The target is the bacterial ATP synthase epsilon chain.

Target sequence: MPEPICPTDGAEKKDLEVADNTITCRLVTPSEELLNEQVVYASVPAWDGLIGFQHGGSPLVSRLGLGKLRLDFPAEAGSGSREYLVEDGFVEMGQNELVILAERAVAAEAIVESEAKAELAEAEARIVPDDAPNKLEAVEQVTRAKERARLKLSMAQGSKSAGI

Starting binder sequence: DRKLEFLMELVKSERELMYEAIKTKDKEFKEFLQKKYLEIMDIAEEVFDIDDDLDEEEKNKKLDKYEARLNKIIEKVKIERAKYQ

Modelled complex:
């Protein structure tokens, strides 16, 4: 690590260092822009696995899957992390700007545990007839609904002190 | 790579429509924009799934059709937007 940044009056150095270490992250759905902030790291659930993004990353476009988006924030913003459930859409990285276009997104703190439990119970009760004309697609949709509900439940429970 | 460049164009078009829909106060026009955003997203998913092992002529024929679909959507948005100005 080069010298610590402790200038006696260097506000301009602080601004330059933040710009060098961050990417702009935007999370957008059809209804709203949920986030437009600087982050130091993003873990994005692409269709084929997690992709990590940080300053200086190569240009990339990929399809989103269903999963947990994690954003890590710089010291100037409190050094915390925020999590979102995202489902479907695309992620684009270029010129240190990460844009996540999601069909659905919800912040972890907005997930209500009782609602996630009900969603899971409803998904688990679904039955796909053996003779359905699009049986494979219908089974995939039920599987996806179960996965979504389980993830929501896990995220809601992770926001609380879990007793397990 | 033409597929990647077109995907980036689709994502940009999606983004522009999403922001316009967020800013628009007219409920009917907002709903129209949201529908068109989803149509562009469907195109992007289909383009992403184009088999990379096809020869270039076949890939280009598929991309030509998707570009025509995008252009139609953009034109419909232009026409509809004029009704709300």
């Amino acid at each position: 690590m080069p010298e610590p940044i402790c200038p006696t009056d260097g506000a301009e150095k602080k601004d330059l260092e933040v710009a060098d270490n961050t990417i702009t992250c935007r999370l957008v759905t059809p209804s709203e822009e949920l986030l437009n902030e600087q982050v130091v790291y993003a873990s994005v659930p692409a269709w084929d696995g997690l992709i990590g993004f940080q300053h200086g990353g190569s240009p990339l476009v990929s399809r989103l899957g269903l999963g947990k988006l994690r954003l890590d924030f710089p010291a100037e913003a409190g050094s915390g992390s925020r999590e979102y459930l995202v489902e479907d859409g695309f992620v684009e990285m270029g010129q240190n700007e990460l844009v996540i276009l999601a069909e659905r997104a919800v912040a972890a703190e907005a997930i209500v545990e009782s609602e996630a439990k009900a969603e899971l119970a409803e998904a688990e009760a679904r039955i796909v007839p053996d003779d359905a004309p699009n049986k494979l697609e219908a089974v995939e949709q039920v599987t996806r609904a179960k996965e979504r509900a389980r993830l929501k439940l896990s995220m809601a429970q992770g926001s609380k002190s879990a007793g397990i | 790579d033409r597929k990647l460049e077109f995907l980036m164009e689709l994502v940009k078009s999606e983004r522009e429509l999403m922001y316009e829909a967020i800013k628009t106060k007219d409920k009917e026009f907002k709903e129209f924009l949201q529908k068109k955003y989803l149509e562009i997203m469907d195109i992007a998913e289909e383009v992403f799934d184009i088999d990379d092992d096809l020869d270039e002529e076949e890939k280009n024929k598929k991309l030509d059709k998707y570009e025509a679909r995008l252009n139609k959507i953009i034109e419909k948005v232009k026409i509809e937007r004029a009704k709300y100005q």

All structures and binding outcomes described here are computed predictions, not laboratory measurements.

## Variant 1

Binder Val11 rests against target Phe90, Glu92 and Leu101, while binder Asp49 forms a salt bridge with target Arg63. What do V11M and D49V do together?

Result: The pair is predicted to be harmless, and the starting design remains the current lead. Met11 additionally reaches target Val61, Val49 has no lasting contact, and binder Arg15 pairs with target Glu92. These gains and losses may cancel.

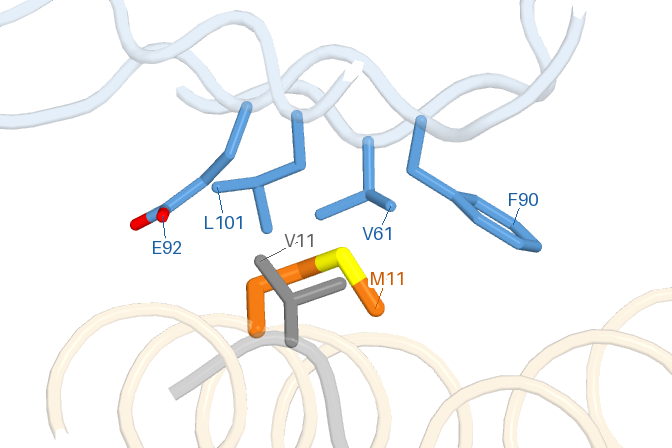
V11M beside target Val61, Phe90, Glu92 and Leu101, with the old side chain gray, the new one orange and target residues blue. Here and below, any dashes link polar atoms that lie close in one sampled model; the text counts only contacts that most of the models share.

## Variant 2

Binder Val11, on the first helix, and Ala44, on the second, both touch target Phe90. How does the design fare with V11W and A44Y?

Result: It is predicted to bind far worse and is dropped. No reliable bound arrangement emerges. Two large rings may crowd Phe90, though neither can be blamed alone.

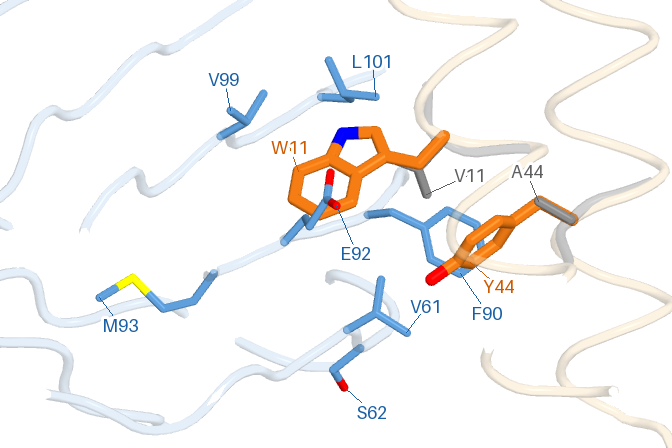
V11W and A44Y laid onto the earlier design's pose, near target Val61, Phe90, Glu92 and Leu101.

## Variant 3

Binder Glu14 lies against target Leu101. What follows from E14H?

Result: Predicted binding hardly changes, so the current lead stays. His14 also touches Leu101, suggesting that this contact needs no negative charge.

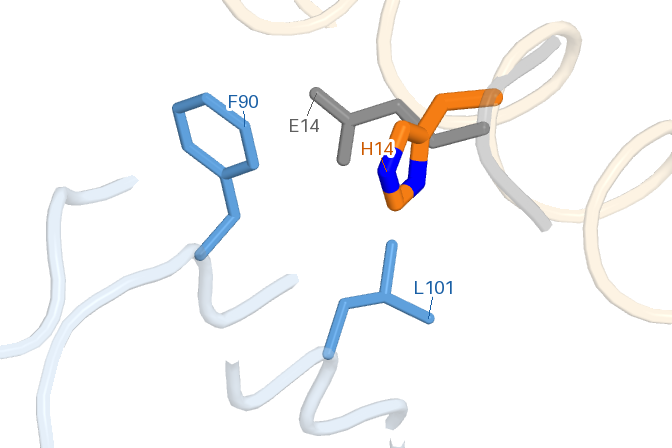
E14H beside target Phe90 and Leu101.

## Variant 4

Binder Arg15 touches target Leu101, and binder Met18 covers target Val28, Thr29, Pro30 and Leu101. What is the effect of R15I with M18H?

Result: The variant underperforms in silico and is set aside. Its placement on the target is uncertain, so contacts offer no explanation. Polar histidine may suit this largely nonpolar patch less than methionine does.

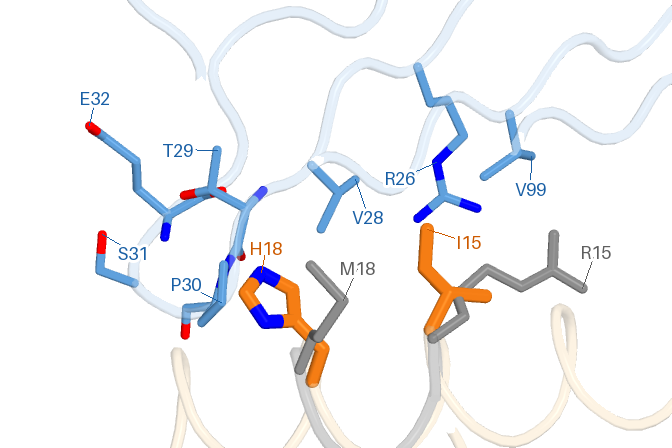
R15I and M18H near target Val28, Thr29, Pro30 and Val99.

## Variant 5

Binder Phe48 sits among target Trp47, Ser62, Arg63 and Phe90. Does F48L change the prediction?

Result: The edit is predicted to be harmless but is not kept. Leu48 retains Arg63 and Phe90, and binder Leu4 and Met8 pick up contacts that may compensate for the smaller side chain.

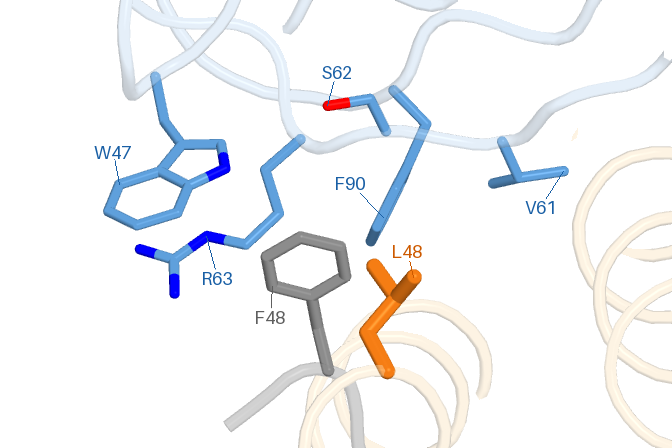
F48L among target Trp47, Ser62, Arg63 and Phe90.

## Variant 6

On the binder's first helix, Leu4 has no lasting contact and Arg15 leans on target Leu101. What happens with L4K and R15K?

Result: A large predicted gain makes this the current lead. Lys15 forms a salt bridge with target Glu92 and touches target Val99, while Lys4 finds no stable partner. Binder Glu45 also pairs with target Arg63, although binder Met18 loses contacts. The shorter lysine may place its charge better beside Glu92, but the two edits are not separated.

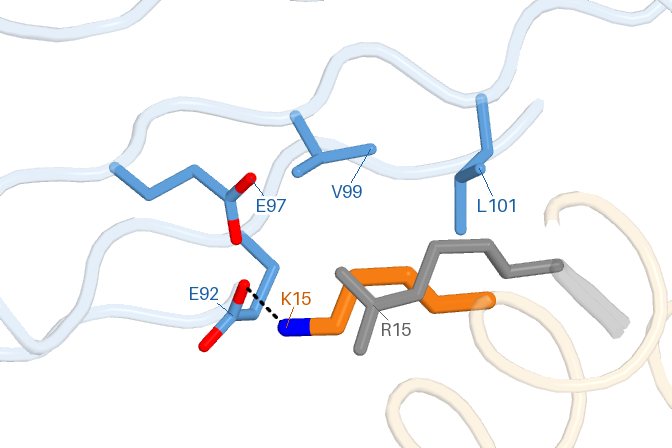
R15K beside target Glu92, Glu97, Val99 and Leu101.

## Variant 7

Binder Glu14 touches target Leu101. Binder Glu45 meets target Phe90 and pairs with Arg63, but lies near the target's like-charged Glu103. How do E14M and E45D compare?

Result: This variant is predicted to bind better and becomes the current lead. Met14 keeps the Leu101 contact. Asp45 keeps the salt bridge, adds a backbone hydrogen bond with Arg63 and no longer sits close to Glu103. Less repulsion, a more hydrophobic neighbor for Leu101, or both could be responsible.

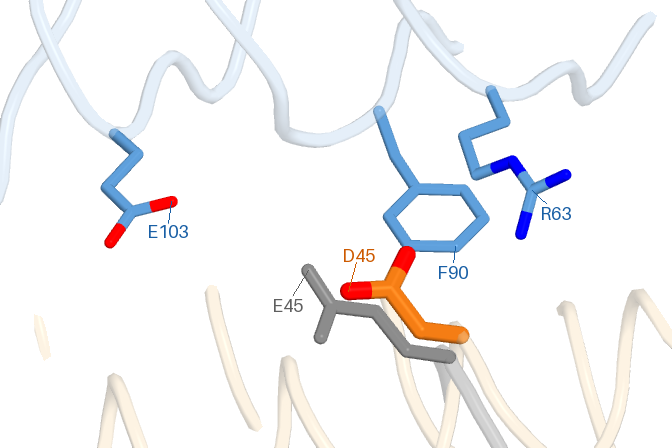
E45D beside target Arg63, Phe90 and Glu103.

## Variant 8

Binder Ala44 touches target Phe90, and binder Asp45 bonds with target Arg63. What do A44L and D45T bring?

Result: They bring a predicted loss and are discarded. Leu44 and Thr45 both contact Phe90, but Thr45 makes no bonds with Arg63, and binder Val11 leaves Phe90. Either the lost bonds or the added bulk at position 44 could be the cause.

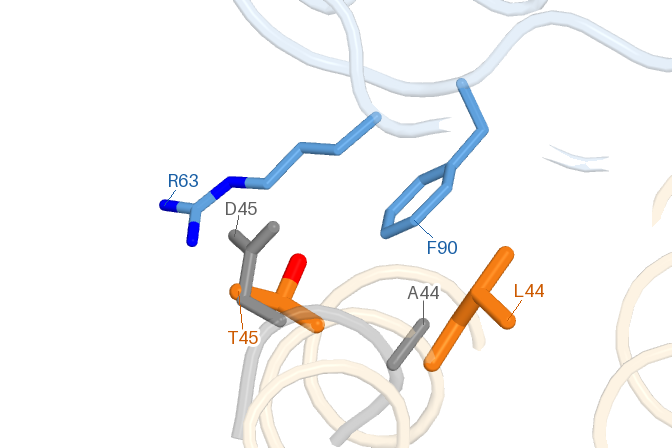
A44L and D45T beside target Arg63 and Phe90.

## Variant 9

Binder Ala44 and Phe48 share target Phe90, with Phe48 also reaching target Trp47, Ser62 and Arg63. What if A44F and F48V move the ring by one helical turn?

Result: The pair is predicted to be very harmful, and the current lead stands. The binder cannot be placed with confidence. Since leucine is tolerated at 48, bulk at 44 is a plausible cause, though valine may also be too short.

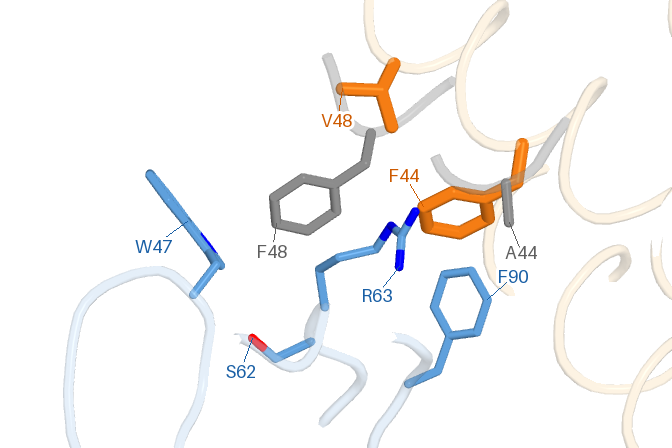
A44F and F48V near target Trp47, Ser62, Arg63 and Phe90.

## Variant 10

In the current lead, binder Leu7 touches target Phe90 and binder Met14 touches target Leu101. What comes of L7M with M14F?

Result: The variant underperforms badly in silico and is dropped. Met7 only grazes target Val61 and Phe90, while Phe14 contacts Phe90 and Leu101. Binder Met18 regains contacts, but binder Lys15, Leu38 and Phe48 lose some. The rigid ring may shift how the helices sit, or Met7 may fit less snugly.

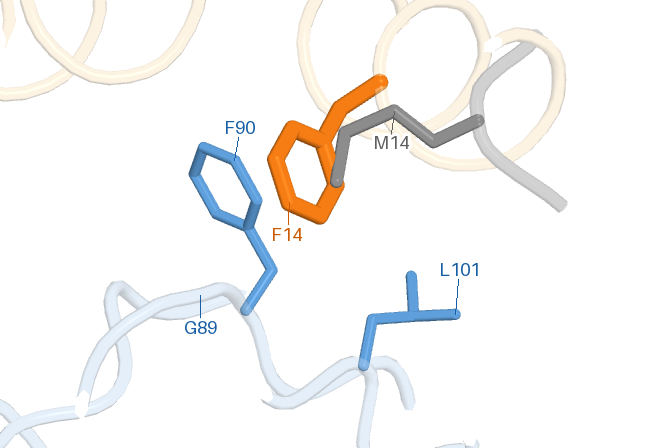
M14F beside target Gly89, Phe90 and Leu101.

## Variant 11

Binder Tyr37, on the second helix, rests on target Pro30. What does Y37R do?

Result: The edit is predicted to be helpful and joins the current lead. Arg37 forms a salt bridge with target Glu103, and this charge pairing probably explains the gain. Elsewhere, binder Met18 regains target Thr29 and Pro30, binder Met14 moves from target Leu101 to Phe90, and binder Lys15 loses its bridge to target Glu92.

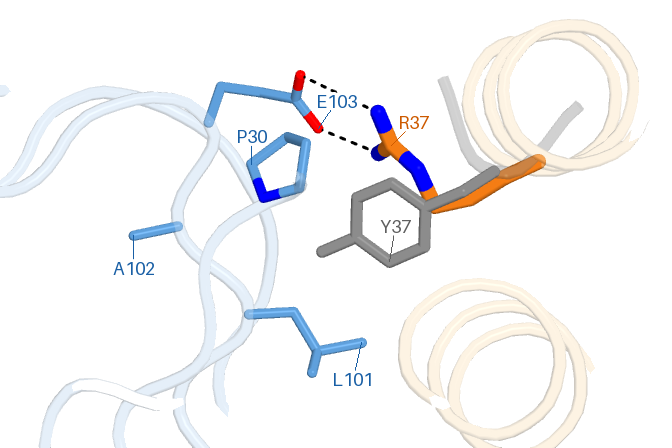
Y37R beside target Pro30, Leu101, Ala102 and Glu103.

## Variant 12

Binder Lys4 now hydrogen-bonds to the backbone of target Pro59, and binder Lys15 touches target Val99 and Leu101. How do K4L and K15P fare?

Result: The variant is about level in silico and is not adopted. Leu4 touches target Val61, while Pro15 meets target Arg26, Val99 and Leu101. Proline usually strains a helix, but the new packing may offset that. Neither lysine appears indispensable in this setting.

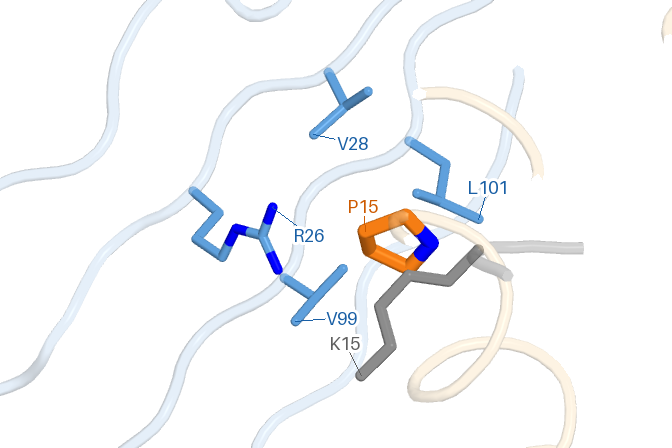
K15P beside target Arg26, Val28, Val99 and Leu101.

## Variant 13

Binder Met18 covers target Val28, Thr29, Pro30 and Leu101, while binder Met41 touches target Phe90 and Glu103. What is predicted for M18H with M41R?

Result: The predicted loss is large, so both methionines stay. The new residues keep the same neighbors and Arg41 adds a salt bridge with Glu103, although binder Asp45 loses its backbone hydrogen bond. Contacts explain little here; burying polar groups in place of methionines may be costly.

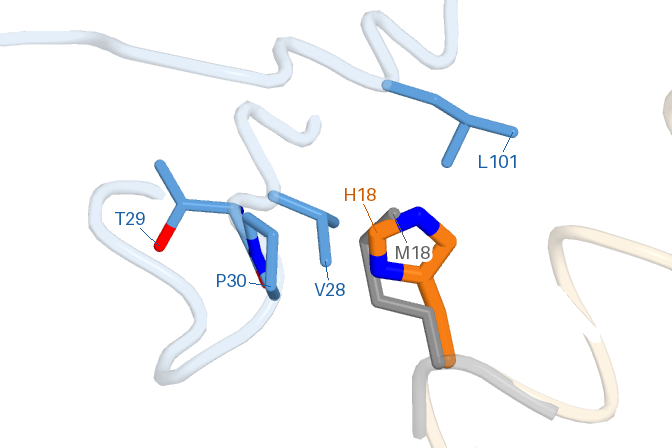
M18H beside target Val28, Thr29, Pro30 and Leu101.

## Variant 14

Binder Tyr19 touches target Val28 and hydrogen-bonds to target Glu33. Binder Gln34 hydrogen-bonds to the backbone of target Pro30. What follows from Y19R and Q34M?

Result: The design is predicted to bind much worse and is set aside. Both hydrogen bonds vanish, Arg19 lies near the target's positive Arg26, and Met34 merely brushes Pro30. Repulsion and lost bonding may both contribute.

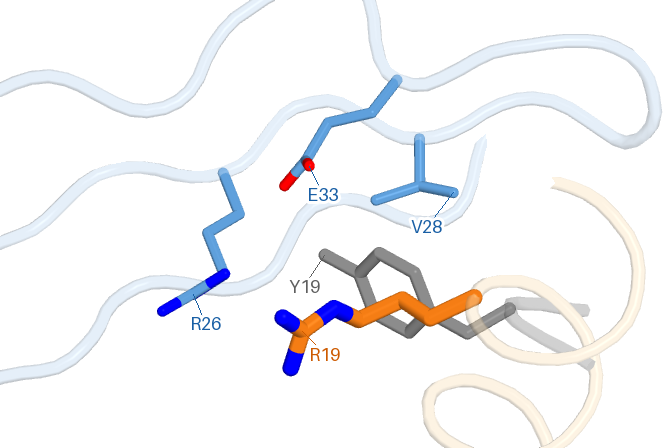
Y19R beside target Arg26, Val28 and Glu33.

## Variant 15

Binder Asp45 holds target Arg63 through a salt bridge and a backbone hydrogen bond. How does D45Y compare?

Result: It is predicted to be harmless, and the current lead keeps Asp45. Tyr45 lies against target Arg63 and Phe90 and hydrogen-bonds to the backbone of target Gly89. These contacts may make up for the salt bridges lost at binder positions 45 and 49.

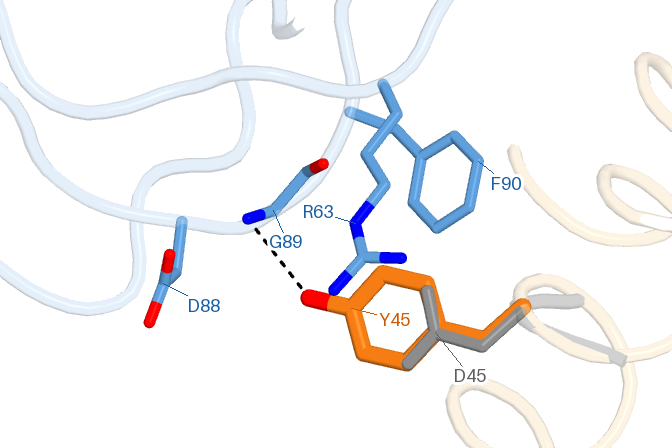
D45Y beside target Arg63, Asp88, Gly89 and Phe90.

## Variant 16

Binder Leu7 now rests on target Val61. What is the effect of L7I?

Result: There is no clear predicted gain or loss, so Leu7 stays. Ile7 also touches Val61, suggesting that either branched hydrophobic side chain fits.

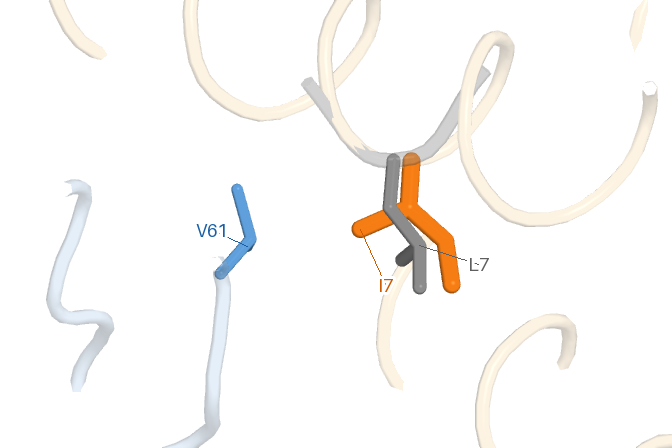
L7I beside target Val61.

## Variant 17

Binder Leu38 only skims target Glu103, and binder Ala44 touches target Phe90. What happens with L38F and A44I?

Result: The pair is predicted to be strongly harmful and is not kept. Phe38 still hardly reaches Glu103, and Ile44 touches Phe90. Binder Leu7, Val11 and Tyr19 lose contacts, which suggests that bulk at 44 displaces the first helix, though Phe38 may contribute.

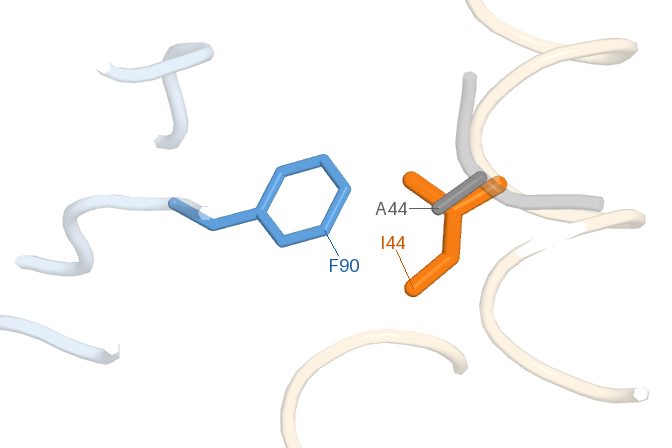
A44I beside target Phe90.

## The best design

Variant 11 is the best overall. It carries L4K, E14M, R15K, Y37R and E45D, and is predicted to bind far better than the start, with a confidently modelled interface.

Final binder sequence: DRKKEFLMELVKSMKELMYEAIKTKDKEFKEFLQKKRLEIMDIADEVFDIDDDLDEEEKNKKLDKYEARLNKIIEKVKIERAKYQ

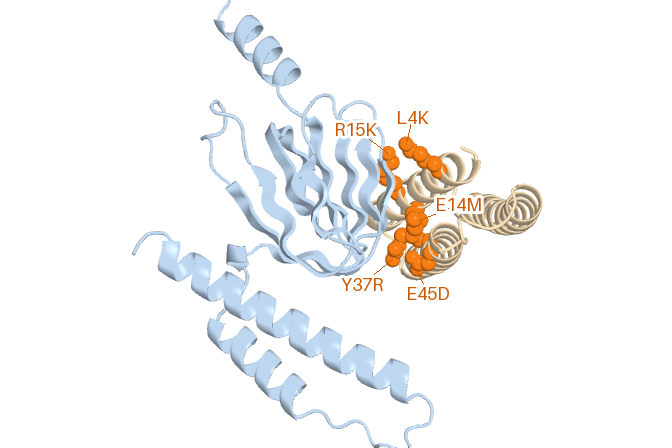
The final complex, with the target pale blue, the binder pale orange and side chains that differ from the start as orange spheres.

## What the target wants

The predictions favor a hydrophobic center, with binder Leu7, Val11, Met14, Met18 and Met41 covering target Val61, Phe90, Leu101 and the stretch from Val28 to Pro30. They favor a small residue at binder position 44: every variant that enlarges Ala44 underperforms, although each carries a second edit. Position 7 accepts leucine or isoleucine, and position 48 phenylalanine or leucine.

Around that center, they favor matched polar partners. The clearest is binder Arg37 with target Glu103, the only gain traced to a single edit. Aspartate or tyrosine at binder position 45 suits target Arg63, and binder Tyr19 and Gln34 supply hydrogen bonds to target Glu33 and Pro30. Binder Lys4 and Lys15 together give the largest predicted gain, yet can later be replaced as a pair.

The predictions disfavor paired edits that put large rings at binder position 11 or 14, replace Met18 with histidine, make both Met18 and Met41 polar, or give up the hydrogen bonds at 19 and 34 while placing a positive charge beside target Arg26.